The starting design is a 74-residue minibinder that lays two helices against a largely helical surface of DNA primase from Lachnospiraceae.

Target sequence: MRLFEAVKVNVTASQAAAYCGFTPNRSKMICCPFHNDKHPSMKVDRRYYCFGCGEHGDAIDFVAKYYDLSLKDAAMKLADDFGIDYDRKIPASIEIKRAQIKQNQDRLQKEQIRDLCKELSELHSFLREKKQQPVTNGNFTILKSYIDDFEYVDYLYEHYILEASDQTRKQDYKHVLEEVIRIERKYGKEYNGRSIQNVGIVGEKQAI

Starting design: GEEELERAEQRLLAAKKRLMQVIAERDEELEAAKGDPKRTAEVKAKYAPIWEVANGKFVKELEIFNRIFFALIS

Predicted complex (target, then binder):
């Protein structure tokens, strides 16, 4: 049985929705993932149909649209994850290599998120300590900067570390990384320059 | 595991809530003392040890949560 036939026979739209994290209710309804839906408006059975936006299809169409994949890649994803056998044109050695590449990509993504969480936690601790210094002659501007940036970094910490699911961390990775880098660069000499031998103000030429 | 992480998270959130409450109470009394340097100094002296306890607990719980969290996502 060829790929598309094998997946269509073995996977319903209801199963595809559950696979994507959308558990149908007793009426076989979900909140539509393809428009801003505040209540269940998509019926999922062997096929799906949204009464709110008109999106419809089979399990392959659902996964293709949800993951922004071609129909072929969506069908291959479902076949692999559901253990569906089909007639293959590709040698098994190439399939093993593709699975290894995907596994390596997933591992790298987890490592990136872990590293970002570590950098965010370190930046959070740095700003928390810096904002607690007493007001002195000439430090008002920098102290206000530490206080204001701590408020934002504390929000990022709660959002990305305390409250986030694994999916939320993947979705928000680029944005949170950009913000952490921006703030780290703002405090570059004090955050990264723990060296006692820094020579005051003259480092400007090397930064440019 | 995950149960230990959830308990650590709840303790951290409770410690943060307590610290924010101490700050809010201090700031309310400081506003009421506005224009009275003697009363302002008294409010600061009253809350300094209270703040030190609440902040110390928040820092401790933050360190505990981070240790458990990074062990789990390694």
């Amino acid at each position: 049985m060829r790929l598309f036939e094998a997946v269509k026979v073995n996977v319903t739209a209801s199963q595809a929705a559950a696979y994507c994290g959308f558990t149908p209710n007793r009426s076989k309804m979900i909140c539509c993932p393809f428009h801003n839906d505040k209540h269940p408006s998509m019926k999922v059975d062997r096929r799906y149909y949204c009464f709110g936006c008109g999106e419809h299809g089979d399990a392959i169409d659902f996964v293709a649209k949800y993951y922004d994949l071609s129909l072929k890649d969506a069908a291959m994803k479902l076949a692999d994850d559901f253990g569906i056998d089909y007639d293959r044109k590709i040698p098994a050695s190439i399939e093993i290599k593709r699975a290894q590449i995907k596994q390596n990509q997933d591992r790298l993504q987890k490592e990136q998120i872990r590293d970002l969480c570590k950098e965010l936690s370190e930046l959070h601790s740095f700003l928390r300590e810096k904002k607690q210094q007493p007001v002195t002659n000439g430090n008002f501007t920098i102290l206000k900067s530490y206080i204001d940036d701590f408020e934002y970094v504390d929000y990022l910490y709660e959002h990305y570390i305390l409250e986030a699911s694994d999916q939320t961390r993947k979705q928000d990775y680029k944005h949170v990384l950009e913000e952490v880098i921006r703030i780290e660069r703002k405090y570059g000499k004090e955050y990264n320059g723990r060296s006692i031998q820094n020579v005051g103000i003259v480092g400007e030429k090397q930064a440019i | 595991g995950e149960e230990e992480l959830e308990r650590a998270e709840q303790r951290l959130l409770a410690a943060k809530k307590r610290l924010m409450q101490v700050i809010a109470e201090r700031d309310e009394e400081l506003e009421a003392a506005k224009g009275d340097p003697k009363r302002t100094a008294e409010v600061k002296a009253k809350y300094a040890p209270i703040w030190e306890v609440a902040n110390g607990k928040f820092v401790k719980e933050l360190e505990i949560f981070n240790r458990i969290f990074f062990a789990l996502i390694s």

Nothing here has been assayed: the structures and all effects on binding are computed predictions.

From the binder's first helix, Leu12 rests on target Leu162, and Lys16 forms salt bridges with target Asp154 and Glu158. The second helix supplies the rest of the interface, from Trp51 against target Gln132 to Ile73 against target Arg114. Each round changes the binder and compares the variant with the template, the best design so far.

Problem: Is predicted binding better after p.Leu13Lys, or not?

Solution: Not. It's worse, and the template stays. Leu13, on the first helix, only grazes target Leu162, yet the lysine variant cannot be placed reliably on the target. So faint a contact does not explain the loss.

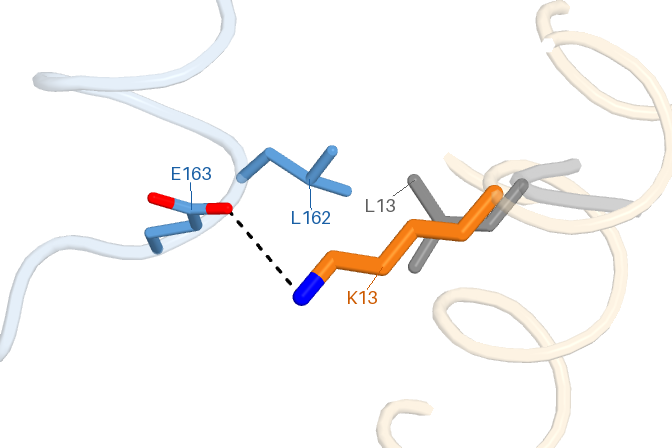
The p.Leu13Lys change, with the old side chain in gray, the new one in orange, and target Leu162 and Glu163 in blue. These views use one predicted model apiece and draw its polar contacts as dashes; the text follows the consensus of the predictions, so the two can differ.

Problem: With p.Leu62Gly, is modelled binding tightened or loosened?

Solution: Greatly loosened, by the look of it, so leucine stays. Leu62, on the second helix, nestles against target His124 and Tyr157, while the variant finds no dependable position. Glycine probably leaves a hollow between those rings and may destabilize the helix.

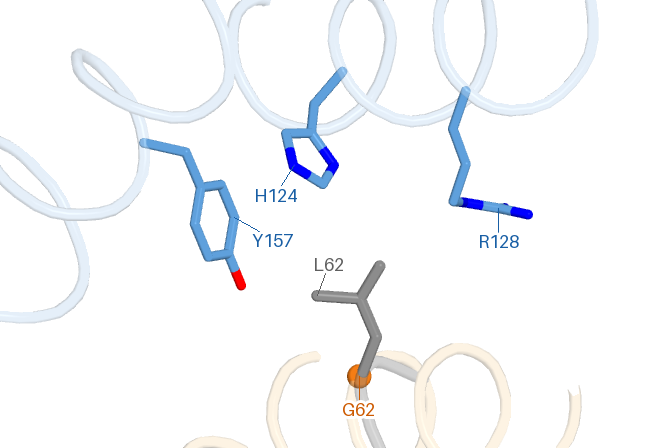
The p.Leu62Gly variant laid onto the template's pose, with target His124, Arg128 and Tyr157.

Problem: Is predicted affinity lower or higher after p.Phe65Trp?

Solution: Much lower, and the change is dropped. Phe65, a turn further along, lies against target Ile161 and Leu162. With tryptophan the binder's placement becomes uncertain, suggesting that this nonpolar patch cannot accommodate the larger ring.

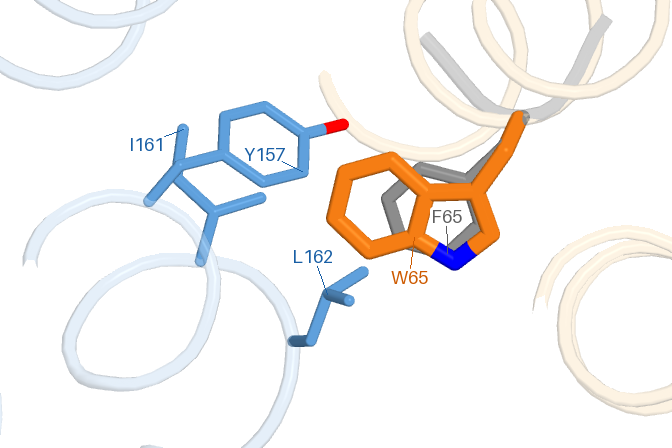
The p.Phe65Trp variant overlaid on the template's pose, with target Tyr157, Ile161 and Leu162.

Problem: How does p.Phe70Gln compare with the template in expected affinity?

Solution: It falls far short and is set aside. Phe70, late in the second helix, covers target Cys117, Lys118 and Ser121. The variant yields no trustworthy complex, plausibly because a polar amide replaces that hydrophobic cover poorly.

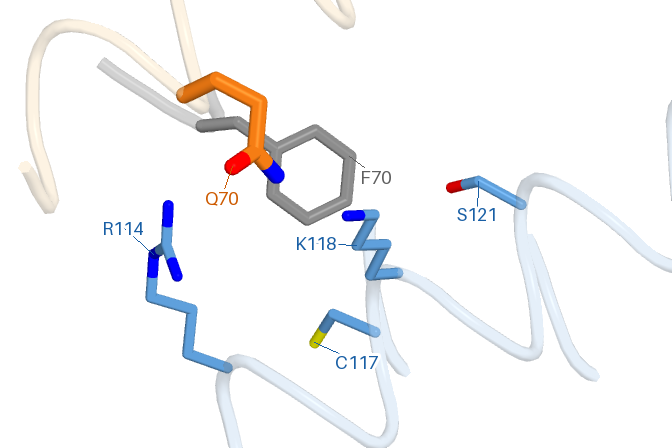
The p.Phe70Gln variant in the template's pose, with target Arg114, Cys117, Lys118 and Ser121.

Problem: Good or bad for predicted binding: p.Ile73Met?

Solution: Good, and this variant becomes the template. Near the binder's C terminus, both side chains lean on target Arg114. The unchanged partner leaves the gain unexplained, though the longer, more flexible methionine may fit it more closely.

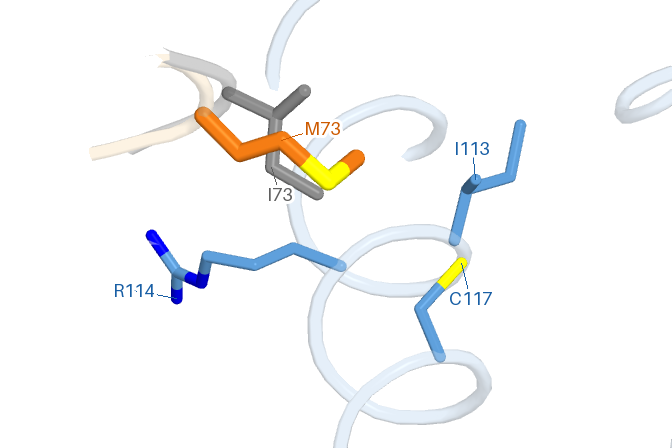
The p.Ile73Met change beside target Ile113, Arg114 and Cys117.

Problem: Is computed binding better after p.Leu12Lys + p.Phe58Ala, or not?

Solution: Not. It's far worse, and neither change is kept. In the template, Leu12 meets target Leu162, and Phe58, on the second helix, lies against target Arg128. The variant has no reliable placement. Adding charge at a nonpolar contact could hurt, as could removing a ring, and this round cannot separate them.

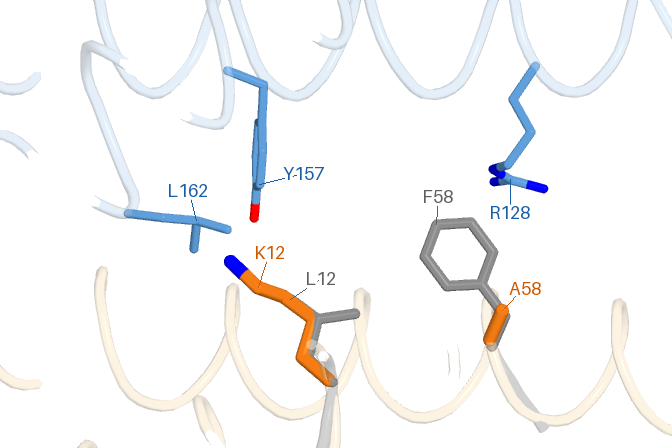
The p.Leu12Lys + p.Phe58Ala variant laid onto the template's pose, with target Arg128, Tyr157 and Leu162.

Problem: With p.Met73Gln, is predicted binding tightened or loosened?

Solution: Sharply loosened, it appears, so methionine stays. Gln73 still reaches target Arg114, but further up the helix Trp51 and Asn55 lose hold of target Gln132. Since glutamine is about methionine's size, its polarity is the likelier trouble.

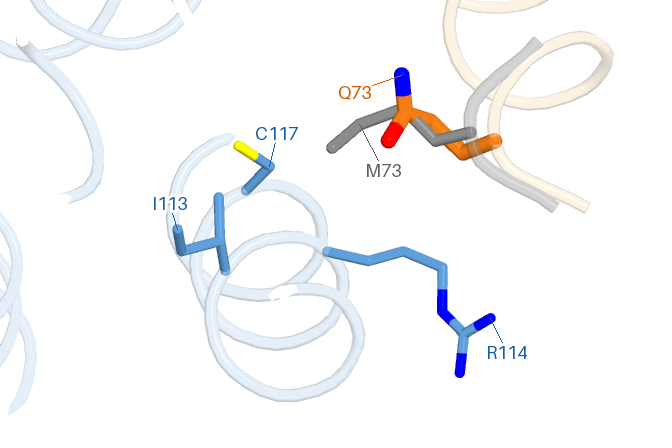
The p.Met73Gln change beside target Ile113, Arg114 and Cys117.

Problem: Is modelled affinity lower or higher after p.Leu13Lys + p.Phe58Trp?

Solution: Higher, and both changes enter the template. Trp58 keeps the contact with target Arg128 and adds Phe150. Position 13 trades a light touch on target Leu162 for one on Glu163, and Met73 gains target Ile113. The broader ring is the likelier contributor, since p.Leu13Lys alone fares worse in the starting design, but tryptophan is not tested separately.

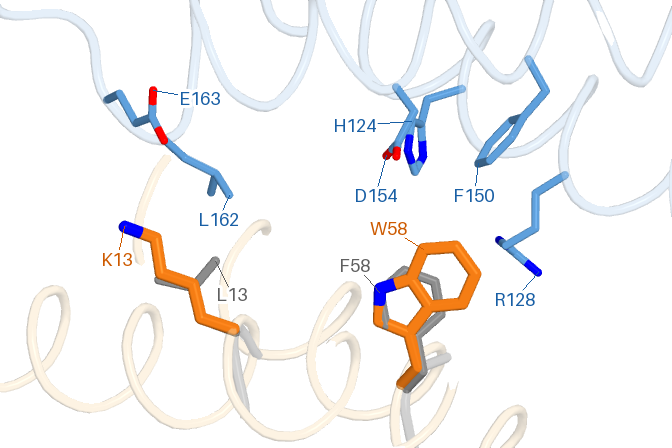
The p.Leu13Lys + p.Phe58Trp changes, with target Arg128, Phe150, Leu162 and Glu163.

Problem: How does p.Leu12Met + p.Val59Trp compare with the template in predicted affinity?

Solution: It falls far short, and both changes are discarded. Leu12 sits against target Leu162 and Val59, on the second helix, against target Arg128, whereas the variant settles nowhere convincingly. Tryptophan may crowd a site suited to valine, though methionine could share the blame.

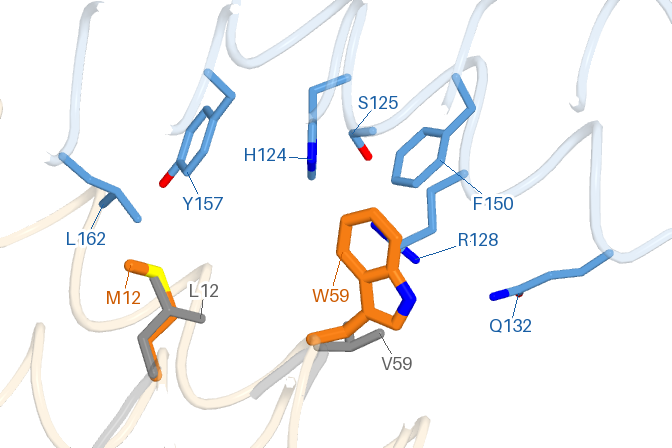
The p.Leu12Met + p.Val59Trp variant in the template's pose, with target residues including Arg128, Gln132 and Leu162.

Problem: Good or bad for computed binding: p.Glu9Lys?

Solution: Good, and it is carried forward. Glu9, on the first helix, merely brushes target Leu162. Lys9 lies along that residue, hydrogen-bonds to its backbone and forms a salt bridge with target Glu163. A positive hydrogen-bond donor presumably suits this acidic edge better than another negative charge.

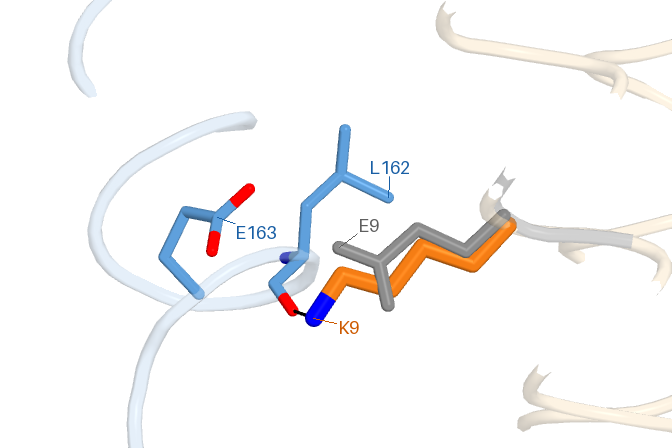
The p.Glu9Lys change beside target Leu162 and Glu163.

Problem: Is predicted binding better after p.Lys16Arg, or not?

Solution: Not. It's worse, so lysine remains. Lys16 pairs with target Asp154 and Glu158, but arginine engages only Asp154. The charge is the same, so lysine's compact tip may simply sit better between the acids.

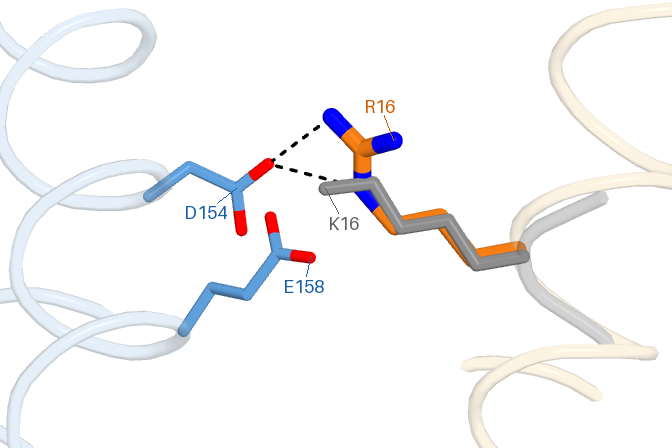
The p.Lys16Arg change beside target Asp154 and Glu158.

Problem: With p.Phe70Leu, is modelled binding tightened or loosened?

Solution: Seemingly neither, and the template stands. Leu70 keeps target Cys117 and Lys118, loses Ser121 and adds a backbone hydrogen bond to Arg114, while binder Asn66 settles against target Tyr157. Set beside the glutamine result, this suggests that hydrophobicity matters more here than aromaticity.

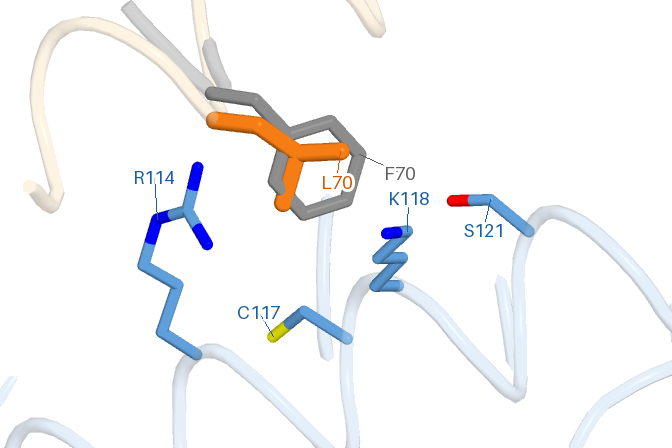
The p.Phe70Leu change among target Arg114, Cys117, Lys118 and Ser121.

Problem: Is expected affinity lower or higher after p.Glu52Gln?

Solution: Neither; essentially the same, so glutamate stays. Neither side chain at this second-helix position makes lasting contact with the target, which probably explains why the charge matters little.

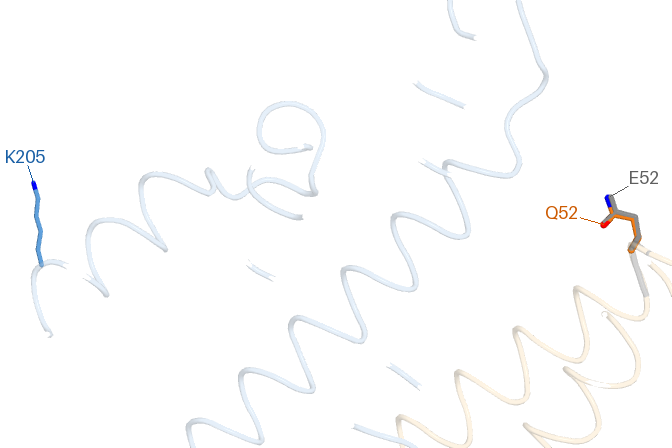
The p.Glu52Gln change, shown with target Lys205.

Problem: How does p.Lys16Thr + p.Leu62Ala compare with the template in computed affinity?

Solution: It falls far short and is dropped. Thr16 gives up the salt bridges to target Asp154 and Glu158, and Ala62 no longer holds target His124 and Tyr157. Other contacts rearrange: binder Trp58 swaps target Phe150 for His124, for example, and Leu12 and Val59 lose their partners. Earlier rounds make either shortened side chain a plausible cause.

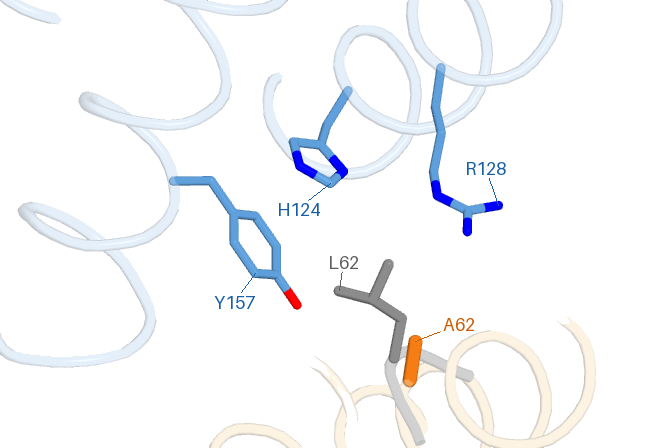
The p.Leu62Ala change, with target His124, Arg128 and Tyr157.

Problem: Good or bad for predicted binding: p.Lys9Arg?

Solution: Neither good nor bad, so lysine is retained. Arg9 preserves the packing and backbone hydrogen bond with target Leu162 but lacks the Glu163 salt bridge, amid gains and losses elsewhere. That particular bridge therefore seems dispensable.

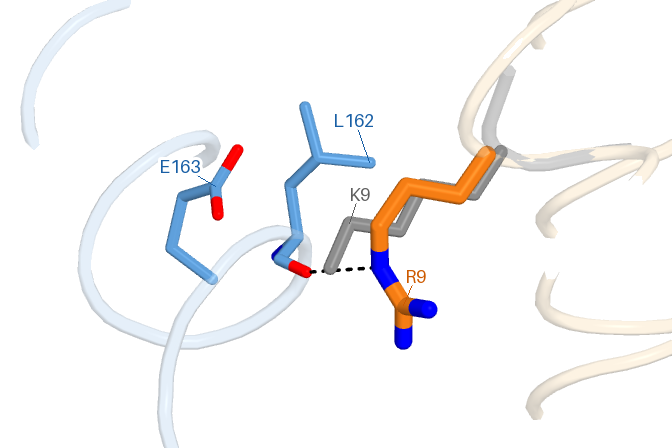
The p.Lys9Arg change beside target Leu162 and Glu163.

Problem: Is modelled binding better after p.Asn66Arg, or not?

Solution: Not better; about unchanged, and the template holds. Asn66, on the second helix, hydrogen-bonds to target Tyr157, whereas arginine only skims target Ser121 and Ser125. Binder Phe70 exchanges target Ser121 for Arg114. The hydrogen bond apparently adds little, or its loss is offset.

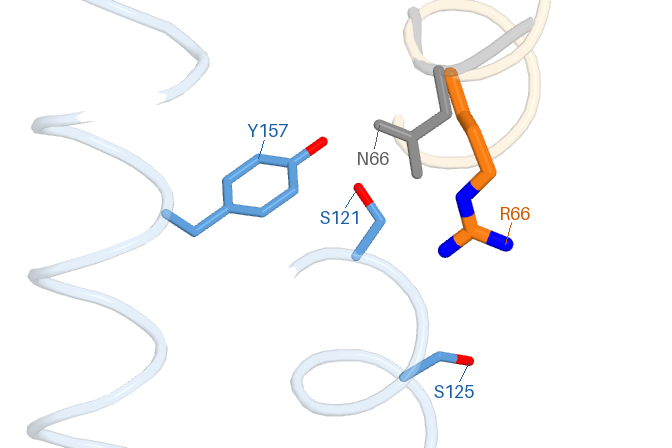
The p.Asn66Arg change near target Ser121, Ser125 and Tyr157.

Problem: With p.Met73Glu, is predicted binding tightened or loosened?

Solution: Greatly loosened, by the look of it, so methionine remains. Met73 rests against target Ile113 and Arg114, while glutamate hardly reaches target Lys110 and Arg114. Despite those positive neighbors, the site seems to reward nonpolar packing, as the glutamine round also suggests.

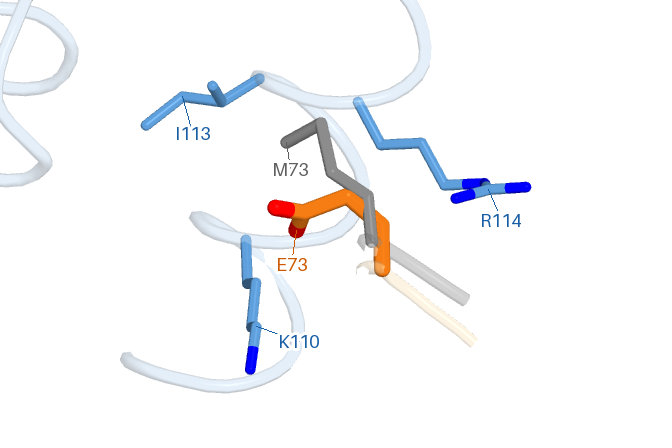
The p.Met73Glu change near target Lys110, Ile113 and Arg114.

Problem: Is computed affinity lower or higher after p.Lys44Tyr + p.Trp51Tyr?

Solution: Neither; essentially the same, and the pair is left out. On the second helix, position 44 has no stable target partner before or after. Tyr51 replaces tryptophan's packing against target Gln132 with a hydrogen bond, while binder Asn55 loses its own bond to that residue, perhaps an even exchange.

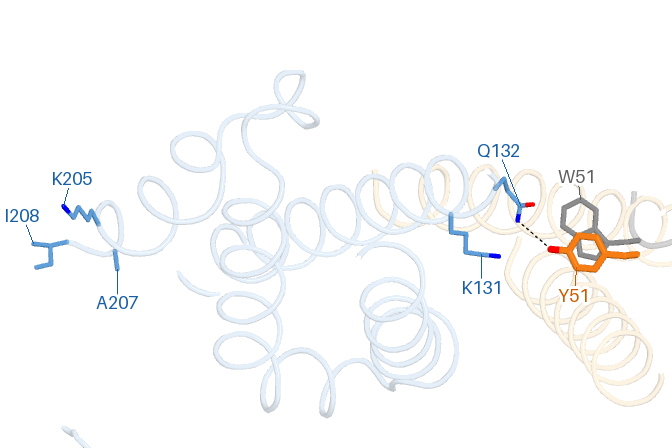
The p.Trp51Tyr change, with target Lys131, Gln132, Lys205, Ala207 and Ile208.

The best design overall carries p.Glu9Lys + p.Leu13Lys + p.Phe58Trp + p.Ile73Met, and its predicted binding is far better than the starting design's. In its confidently modelled interface, Lys13 joins Lys9 in forming a salt bridge with target Glu163.

Final design: GEEELERAKQRLKAAKKRLMQVIAERDEELEAAKGDPKRTAEVKAKYAPIWEVANGKWVKELEIFNRIFFALMS

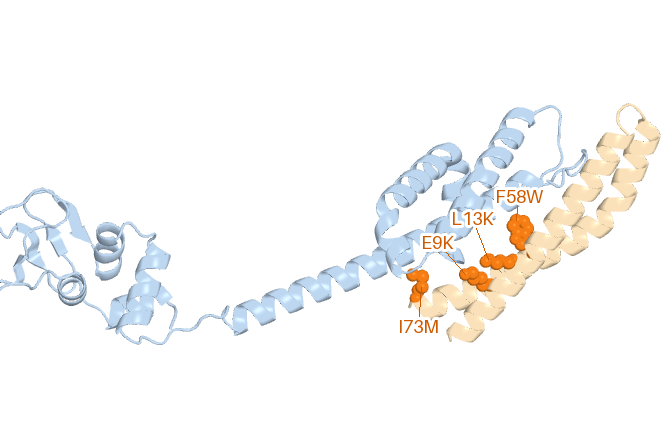
The whole final complex, with the target in pale blue, the binder in pale orange and the side chains that differ from the start as orange spheres.

Against this target, the predictions favor a closely fitted hydrophobic face on the binder's second helix. That means leucine at 62 against target His124 and Tyr157, phenylalanine at 65 against Ile161 and Leu162, phenylalanine or leucine at 70 over Cys117 and Lys118, and methionine at 73 against Ile113 and Arg114. Tryptophan at 58 probably helps by spanning target Arg128 and Phe150. Binder Leu12, Val59 and Phe69 also line the interface, though none is varied alone.

On the first helix, the predictions favor positive charge facing the target's acids: lysine at 16 for Asp154 and Glu158, and lysine or arginine at 9 near Leu162 and Glu163. They tolerate the changes tried at binder positions 44, 51, 52 and 66. They disfavor polar replacements at 70 and 73, a truncated side chain at 62, arginine at 16, and extra bulk at 65 and possibly 59.